# A nanobody against an EthD domain-containing protein

The starting design was a 116-residue nanobody (VHH) set against the helices and a neighbouring strand of an EthD domain-containing protein from Diaporthales. All structures and binding outcomes described here were computer predictions, not measurements.

Target sequence: MASTTSHVTVLYPNKEGYKFDMDYYLKKHMPLVQDKWGSFGLKQYYVTDLRGEDQPYTVTCTLVWEGGLEGFAKGVEAAGAEVMGDVSNFSSEQPLLIKGSVVGTMN

Starting nanobody: EVQLVESGGGQVETGGSLRLSCQASGSNFRFYYVAWFRQRPGKEREFVATIFQNPFFATYGSSVKGRFTISRDNAKSTVYLQMNSLKPEDTAVYYCYAILGSDKSWGQGTQVTVSS

Residues are numbered sequentially along each chain, without an antibody numbering scheme. The binder's CDR2 loop, through F52, N54, P55, F57 and T59, covered helical target residues F72, A73, V76 and M84 and strand residues L96, L97 and K99. Binder Y33 in CDR1 lay on target G80, A81 and M84, and framework F47 on target V76 and E77. CDR3 reached target A81, G85 and S88.

Each mutant was made from the best design so far and compared with it. Mutated positions always belong to the binder.

## CDR2 and the target's hydrophobic patch

The first mutant combined F31→A and F52→S. F31 had hydrogen-bonded through its backbone to target Q94, while F52 had packed against target V76, M84 and L97. All told, this variant was predicted to bind far more weakly. No reliable pose emerged. Losing the ring at 52 was a plausible cause, although the pairing left that unproven.

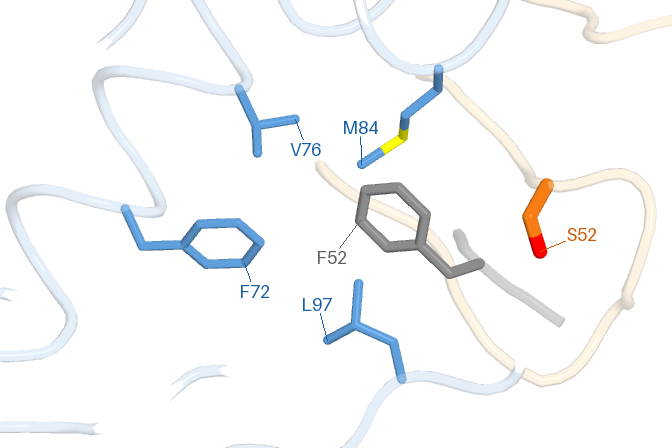
F52→S beside target F72, V76, M84 and L97, with the old side chain gray, the new one orange and target residues blue. Here and below, any dashes link polar atoms that lie close in one sampled model; some don't hold up in repeat predictions, and the text doesn't count them.

T59→D replaced a threonine resting on target A73 and V76. Predicted binding was much looser, and the binder could not be placed with confidence. A carboxylate probably paid too much to shed its water against this nonpolar surface.

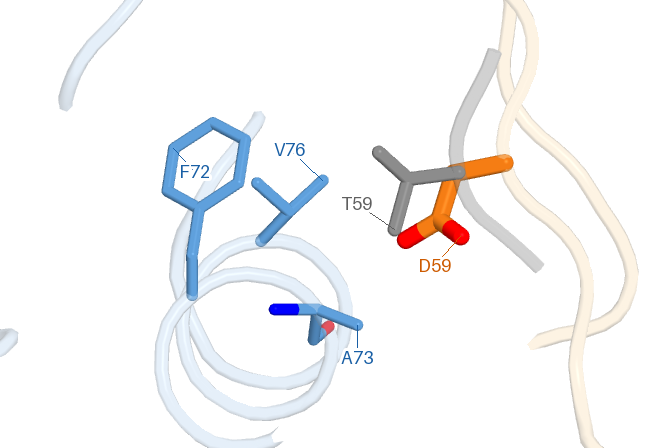
T59→D beside target F72, A73 and V76.

F52→Y added a hydroxyl to the ring that touched target V76, M84 and L97. In the model, this appeared to impair binding severely, leaving no dependable pose. The hydrophobic site may have offered the hydroxyl neither room nor a partner.

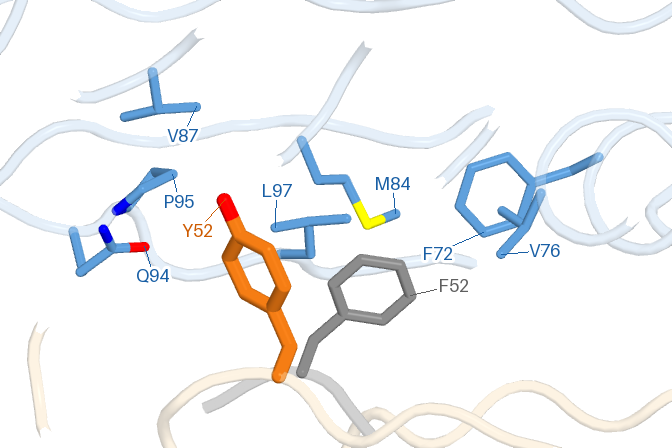
F52→Y among target residues including V76, M84, V87 and L97.

F52→L put an aliphatic side chain against the same three residues. Carrying it, the binder formed a far weaker predicted interaction than the starting design. Again the pose was uncertain. With both tyrosine and leucine faring badly, the site seemed to need phenylalanine's size and flat shape as well as its hydrophobicity.

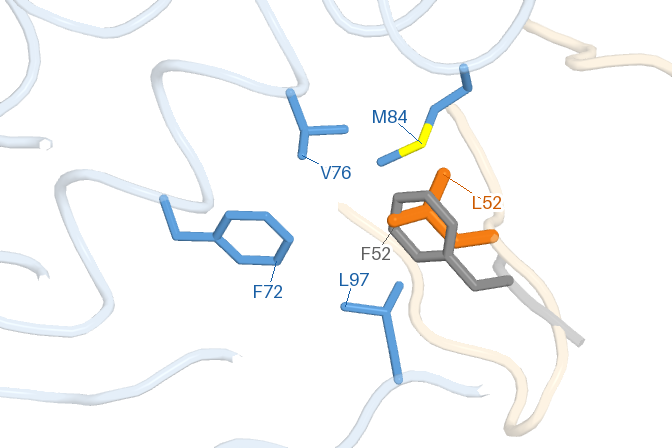
F52→L beside target F72, V76, M84 and L97.

## CDR1 and CDR3 around the target's helices and loop

F31→D changed a residue whose contact with target Q94 had been a backbone hydrogen bond. All told, the variant was predicted to bind more strongly, and it became the best design so far. D31 packed against Q94, and binder P55 gained target I98, although binder L100 lost its packing on target S88 and G101 its backbone bond to target G85. Aspartate may have suited this polar edge better than a ring with no packing role.

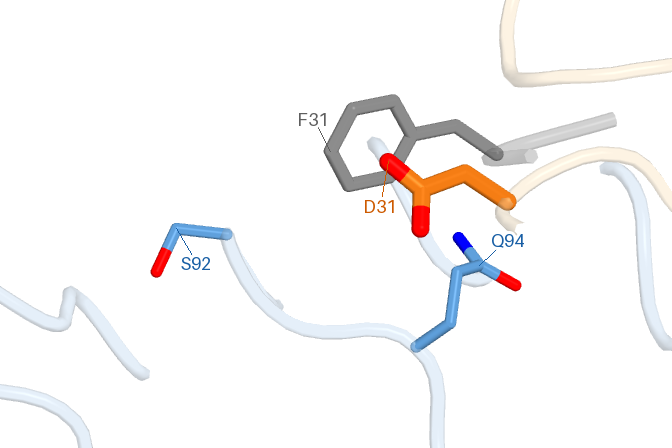
F31→D near target S92 and Q94.

S102→T added a methyl group to a CDR3 residue with no consistent target contact. The modelled complex was looser, so the mutation was dropped. T102 only grazed target S88, and binder D31 lost its packing on target Q94. The branched side chain may have nudged the loops.

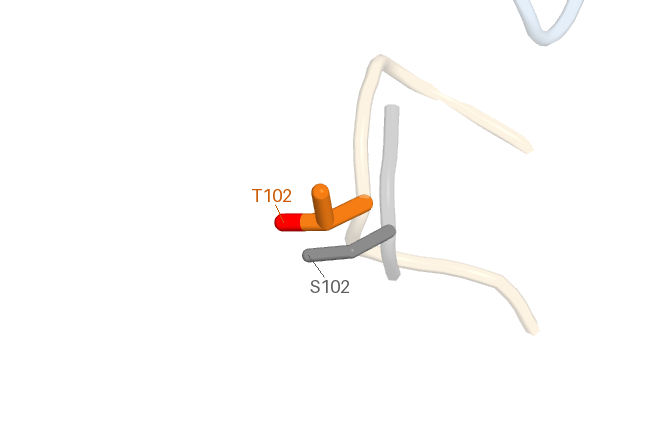
S102→T, with no target residue near enough to show.

Y33→D and G101→Y came together. Y33 had covered target G80, A81 and M84, and G101 had brushed target G85 and S88. The pair appeared to impair predicted binding greatly, and no trustworthy pose remained. Either charge on a nonpolar surface or bulk in place of glycine could have been responsible.

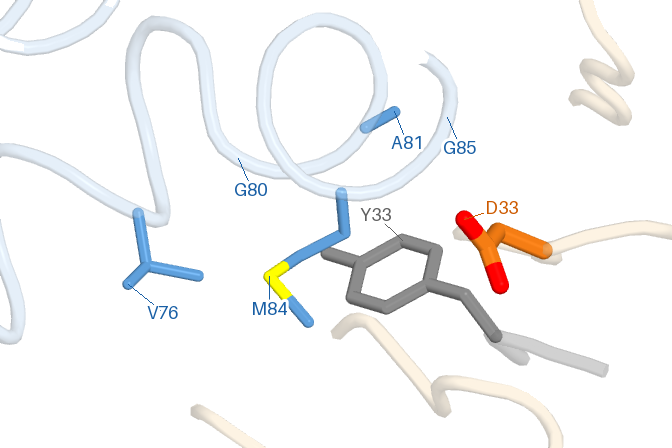
Y33→D beside target V76, G80, A81, M84 and G85.

Y33→L changed only the residue over target G80, A81 and M84. Carrying it, the binder formed a much weaker computed interaction than the best design so far, with no settled pose. Glycine and alanine leave a shallow surface on a helix, which a broad ring probably covered better than leucine could.

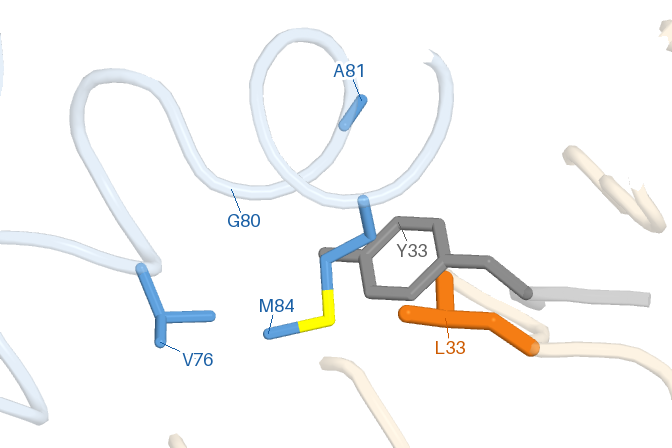
Y33→L beside target V76, G80, A81 and M84.

The next mutant paired Y33→F, at that same surface, with S102→D, where serine had made no lasting contact. All told, it was predicted to bind far more weakly. F33 kept all three contacts, and D102 found none. Binder D31 and G101 regained their backbone bonds, but P55 lost target I98, F47 lost target V76, and T59 shifted from target F72 to V76. The missing hydroxyl and the added charge could not be judged separately.

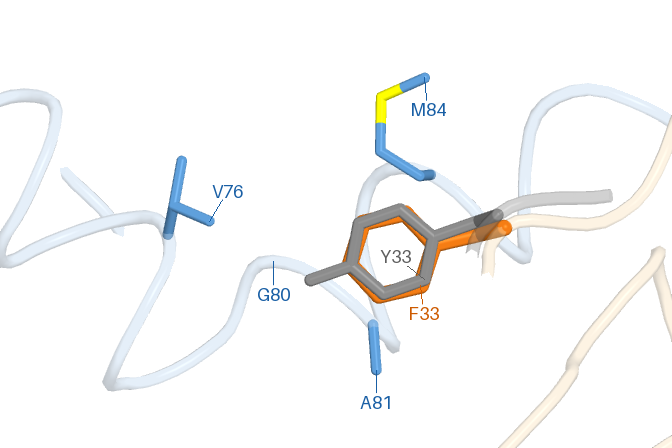
Y33→F beside target V76, G80, A81 and M84.

Y33→E was combined with I99→F, exchanging the ring on target G80, A81 and M84 and an isoleucine that lay against target G85. Expected binding was far looser, and no convincing pose was found. Glutamate was probably a poor cover for the helix, though the larger residue at 99 may also have crowded it.

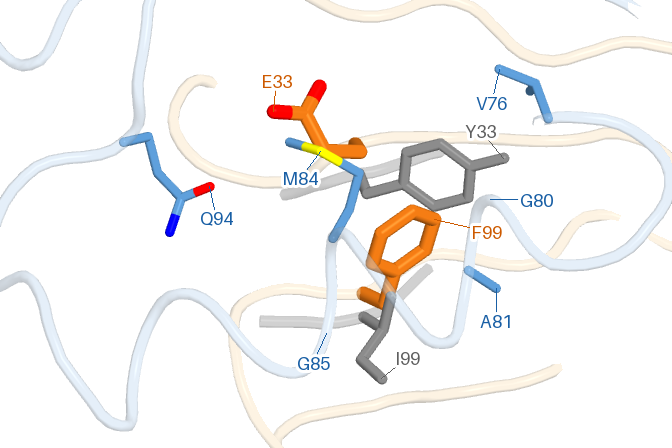
Y33→E and I99→F laid onto the earlier design's pose, near target residues including G80, A81, M84 and G85.

## The CDR2 turn and the CDR3 tip

P55→K replaced the proline that packed against target I98. The mutation appeared to impair binding in the prediction. K55 held no steady contact, although binder N54 gained a hydrogen bond to the backbone of target L97 and binder K65 a salt bridge to target E70. These evidently did not make up for proline's packing, or perhaps its stiffening of the turn.

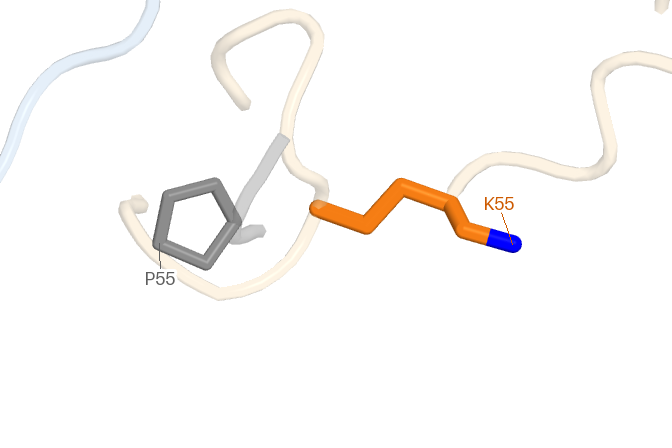
P55→K, with the old binder laid onto the new pose and no target residue near enough to show.

G101→E gave a side chain to the glycine that skimmed target G85 and S88. Carrying it, the binder formed a far weaker predicted interaction. E101 packed against S88, but binder D31 lost target Q94, P55 lost target I98, and T59 traded target F72 for V76. Binder R30 also came near the like charge of target K15. Accommodating glutamate seemed to have shifted the whole binder.

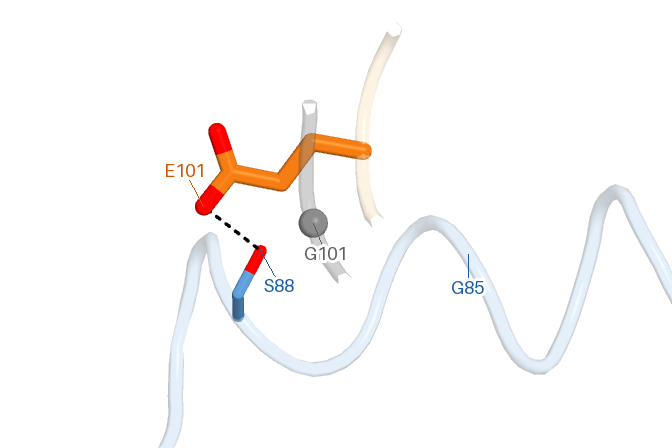
G101→E beside target G85 and S88.

I99→G removed the side chain resting on target G85. All told, this variant was predicted to bind more weakly. G99 made no stable contact, though binder G101 recovered its backbone bond to G85. Isoleucine may have supplied packing, restrained CDR3, or both.

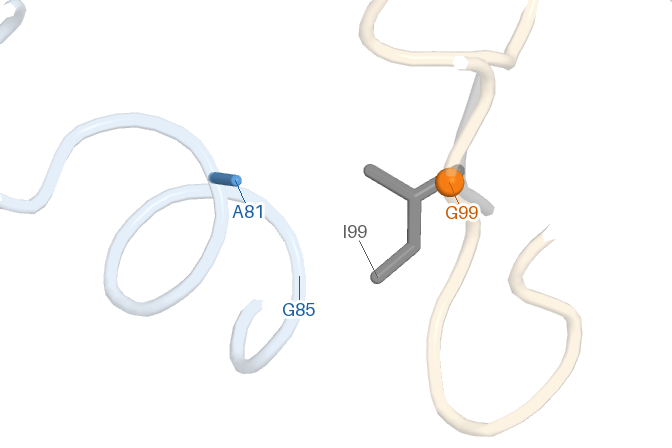
I99→G near target A81 and G85.

L100→I rearranged a side chain that had only just reached target Q94. Modelled binding was tighter, and the mutation was carried forward with F31→D. I100 had no regular target contact. Binder S62 gained a backbone hydrogen bond to target E77, while D31 lost its packing on target Q94 and Y33 on target G80. The benefit was presumably indirect, perhaps through loop shape.

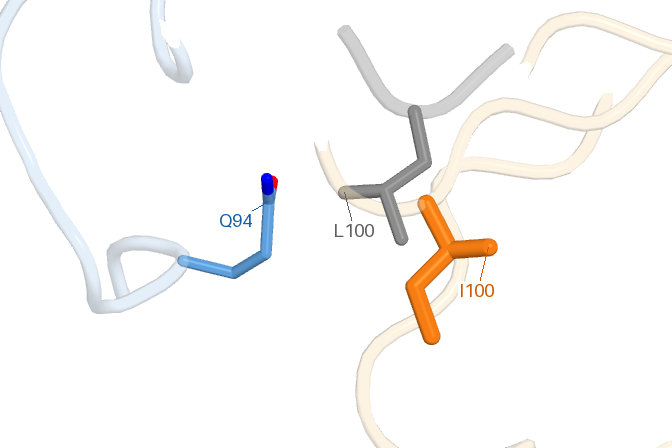
L100→I near target Q94.

## The rim and supporting residues

R30→N and Y32→I changed two CDR1 residues that had lacked steady target contacts. Together they appeared to improve predicted binding, and both joined the best design so far. I32 packed against target M84 and V87, while N30 brushed target Q94. Binder D31 regained its backbone bond to Q94 and Y33 its contact with target G80, although I99 lost target A81 and G85. Extra hydrophobic packing was a likely explanation, but neither mutation was tested alone.

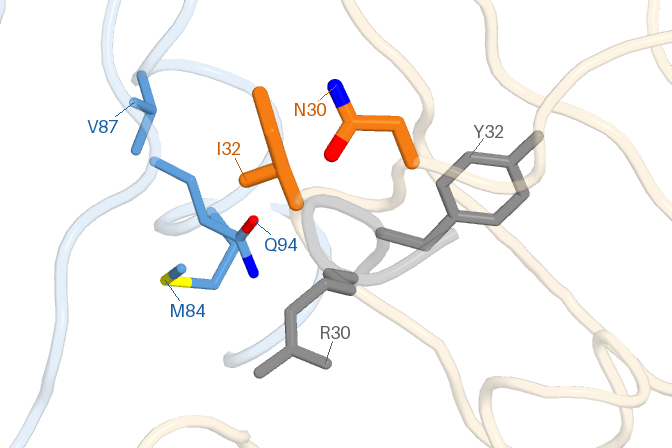
R30→N and Y32→I near target M84, V87 and Q94.

S102→K lengthened a residue that now grazed target S88. Carrying it, the binder formed a predicted interaction that roughly matched the best design so far, and serine was retained. K102 lightly touched target S88 and N89. Binder F57 gained target V8, and S62 lost its bond to target E77. The flexible lysine probably stayed mostly in solvent.

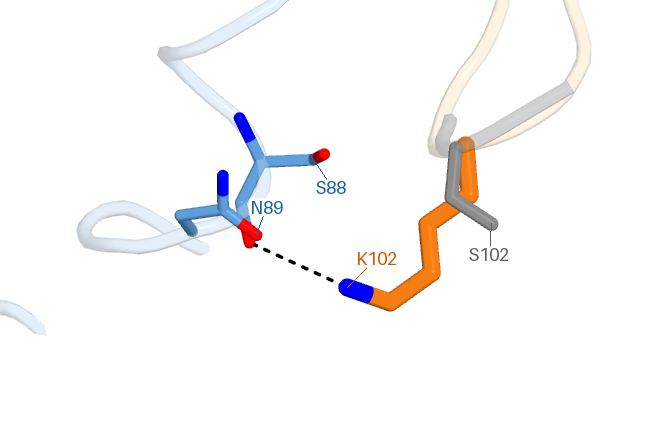
S102→K near target S88 and N89.

T50→A trimmed a CDR2 residue in marginal contact with target V76. All told, the variant was predicted to bind far more weakly. A50 still grazed V76, binder I32 gained target Q94 and P95, and F52 gained V76, while S62 lost its bond to target E77. These contacts did not explain so large a drop, though threonine may have supported neighbouring binder side chains.

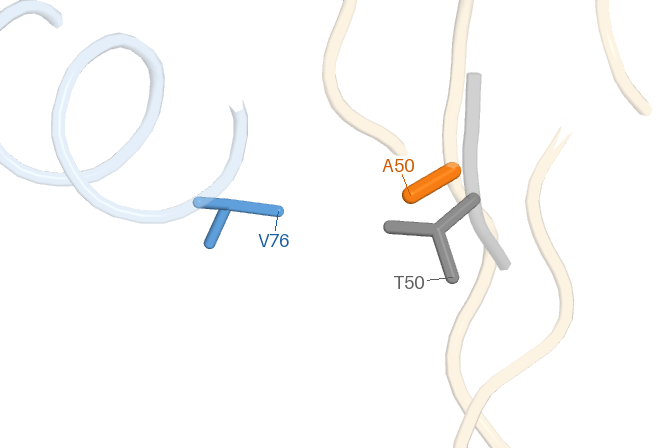
T50→A beside target V76.

P55→Y and S102→T replaced the proline on target I98 and the serine skimming target S88. Computed binding was looser. Y55 found no steady contact, and T102 remained marginal. Binder Q53 and N54 gained hydrogen bonds to target Q94 and the L97 backbone, and F57 reached target V8, but F52 lost target M84 and N54 its packing on target L96. Either mutation could have contributed, since S102→T and another replacement of P55 had each been unfavorable alone.

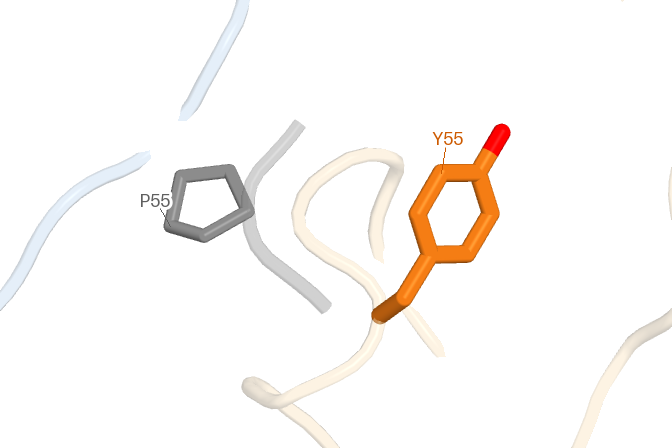
P55→Y, with the old binder laid onto the new pose and no target residue near enough to show.

Y33→T put a small polar residue where tyrosine had spanned target G80, A81 and M84. It appeared to impair modelled binding severely, and no credible pose resulted. Like leucine, threonine probably could not replace the ring's coverage.

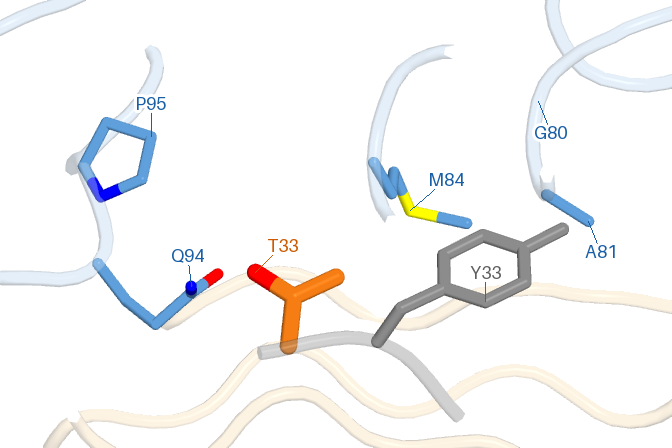
Y33→T near target G80, A81, M84, Q94 and P95.

## What the target wants from a binder

The best design overall carried R30→N, F31→D, Y32→I and L100→I. It had a confidently modelled interface and was predicted to bind far better than the starting design.

Final nanobody: EVQLVESGGGQVETGGSLRLSCQASGSNFNDIYVAWFRQRPGKEREFVATIFQNPFFATYGSSVKGRFTISRDNAKSTVYLQMNSLKPEDTAVYYCYAIIGSDKSWGQGTQVTVSS

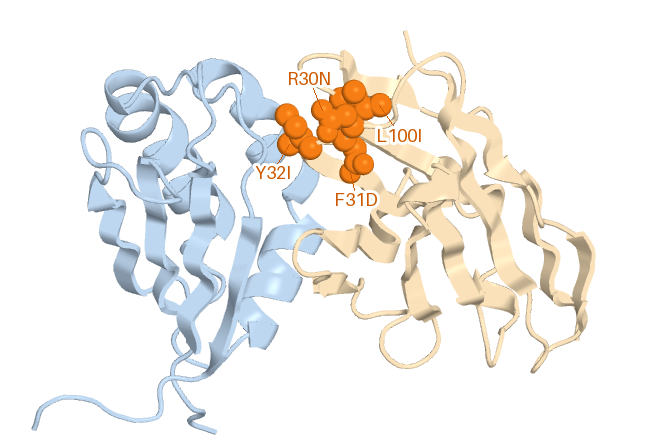
The whole final complex, with the target pale blue, the binder pale orange and side chains that differ from the start as orange spheres.

The predictions favored a largely nonpolar core. Binder F52 packed against target F72, M84 and L97 and tolerated neither tyrosine nor leucine. Binder Y33 covered target G80, A81 and M84, and every mutant lacking it fared far worse, although phenylalanine was never tested alone. Proline at 55 met target I98, and threonine at 59 met target F72 and A73. Binder F47 on target V76 and E77, N54 on target L96, and F57 on target F72, L97 and K99 extended the interface but were never varied.

At the rim, the predictions favored aspartate at 31 beside target Q94, and asparagine at 30 together with an isoleucine at 32 that reached target M84 and V87. They also favored T50, I99, I100 and G101 despite little direct contact in the final complex, with serine or lysine at 102. They argued against acidic residues at 59 and 101, smaller side chains at 33, 50, 52 and 99, and giving up the packing of P55 for new polar contacts.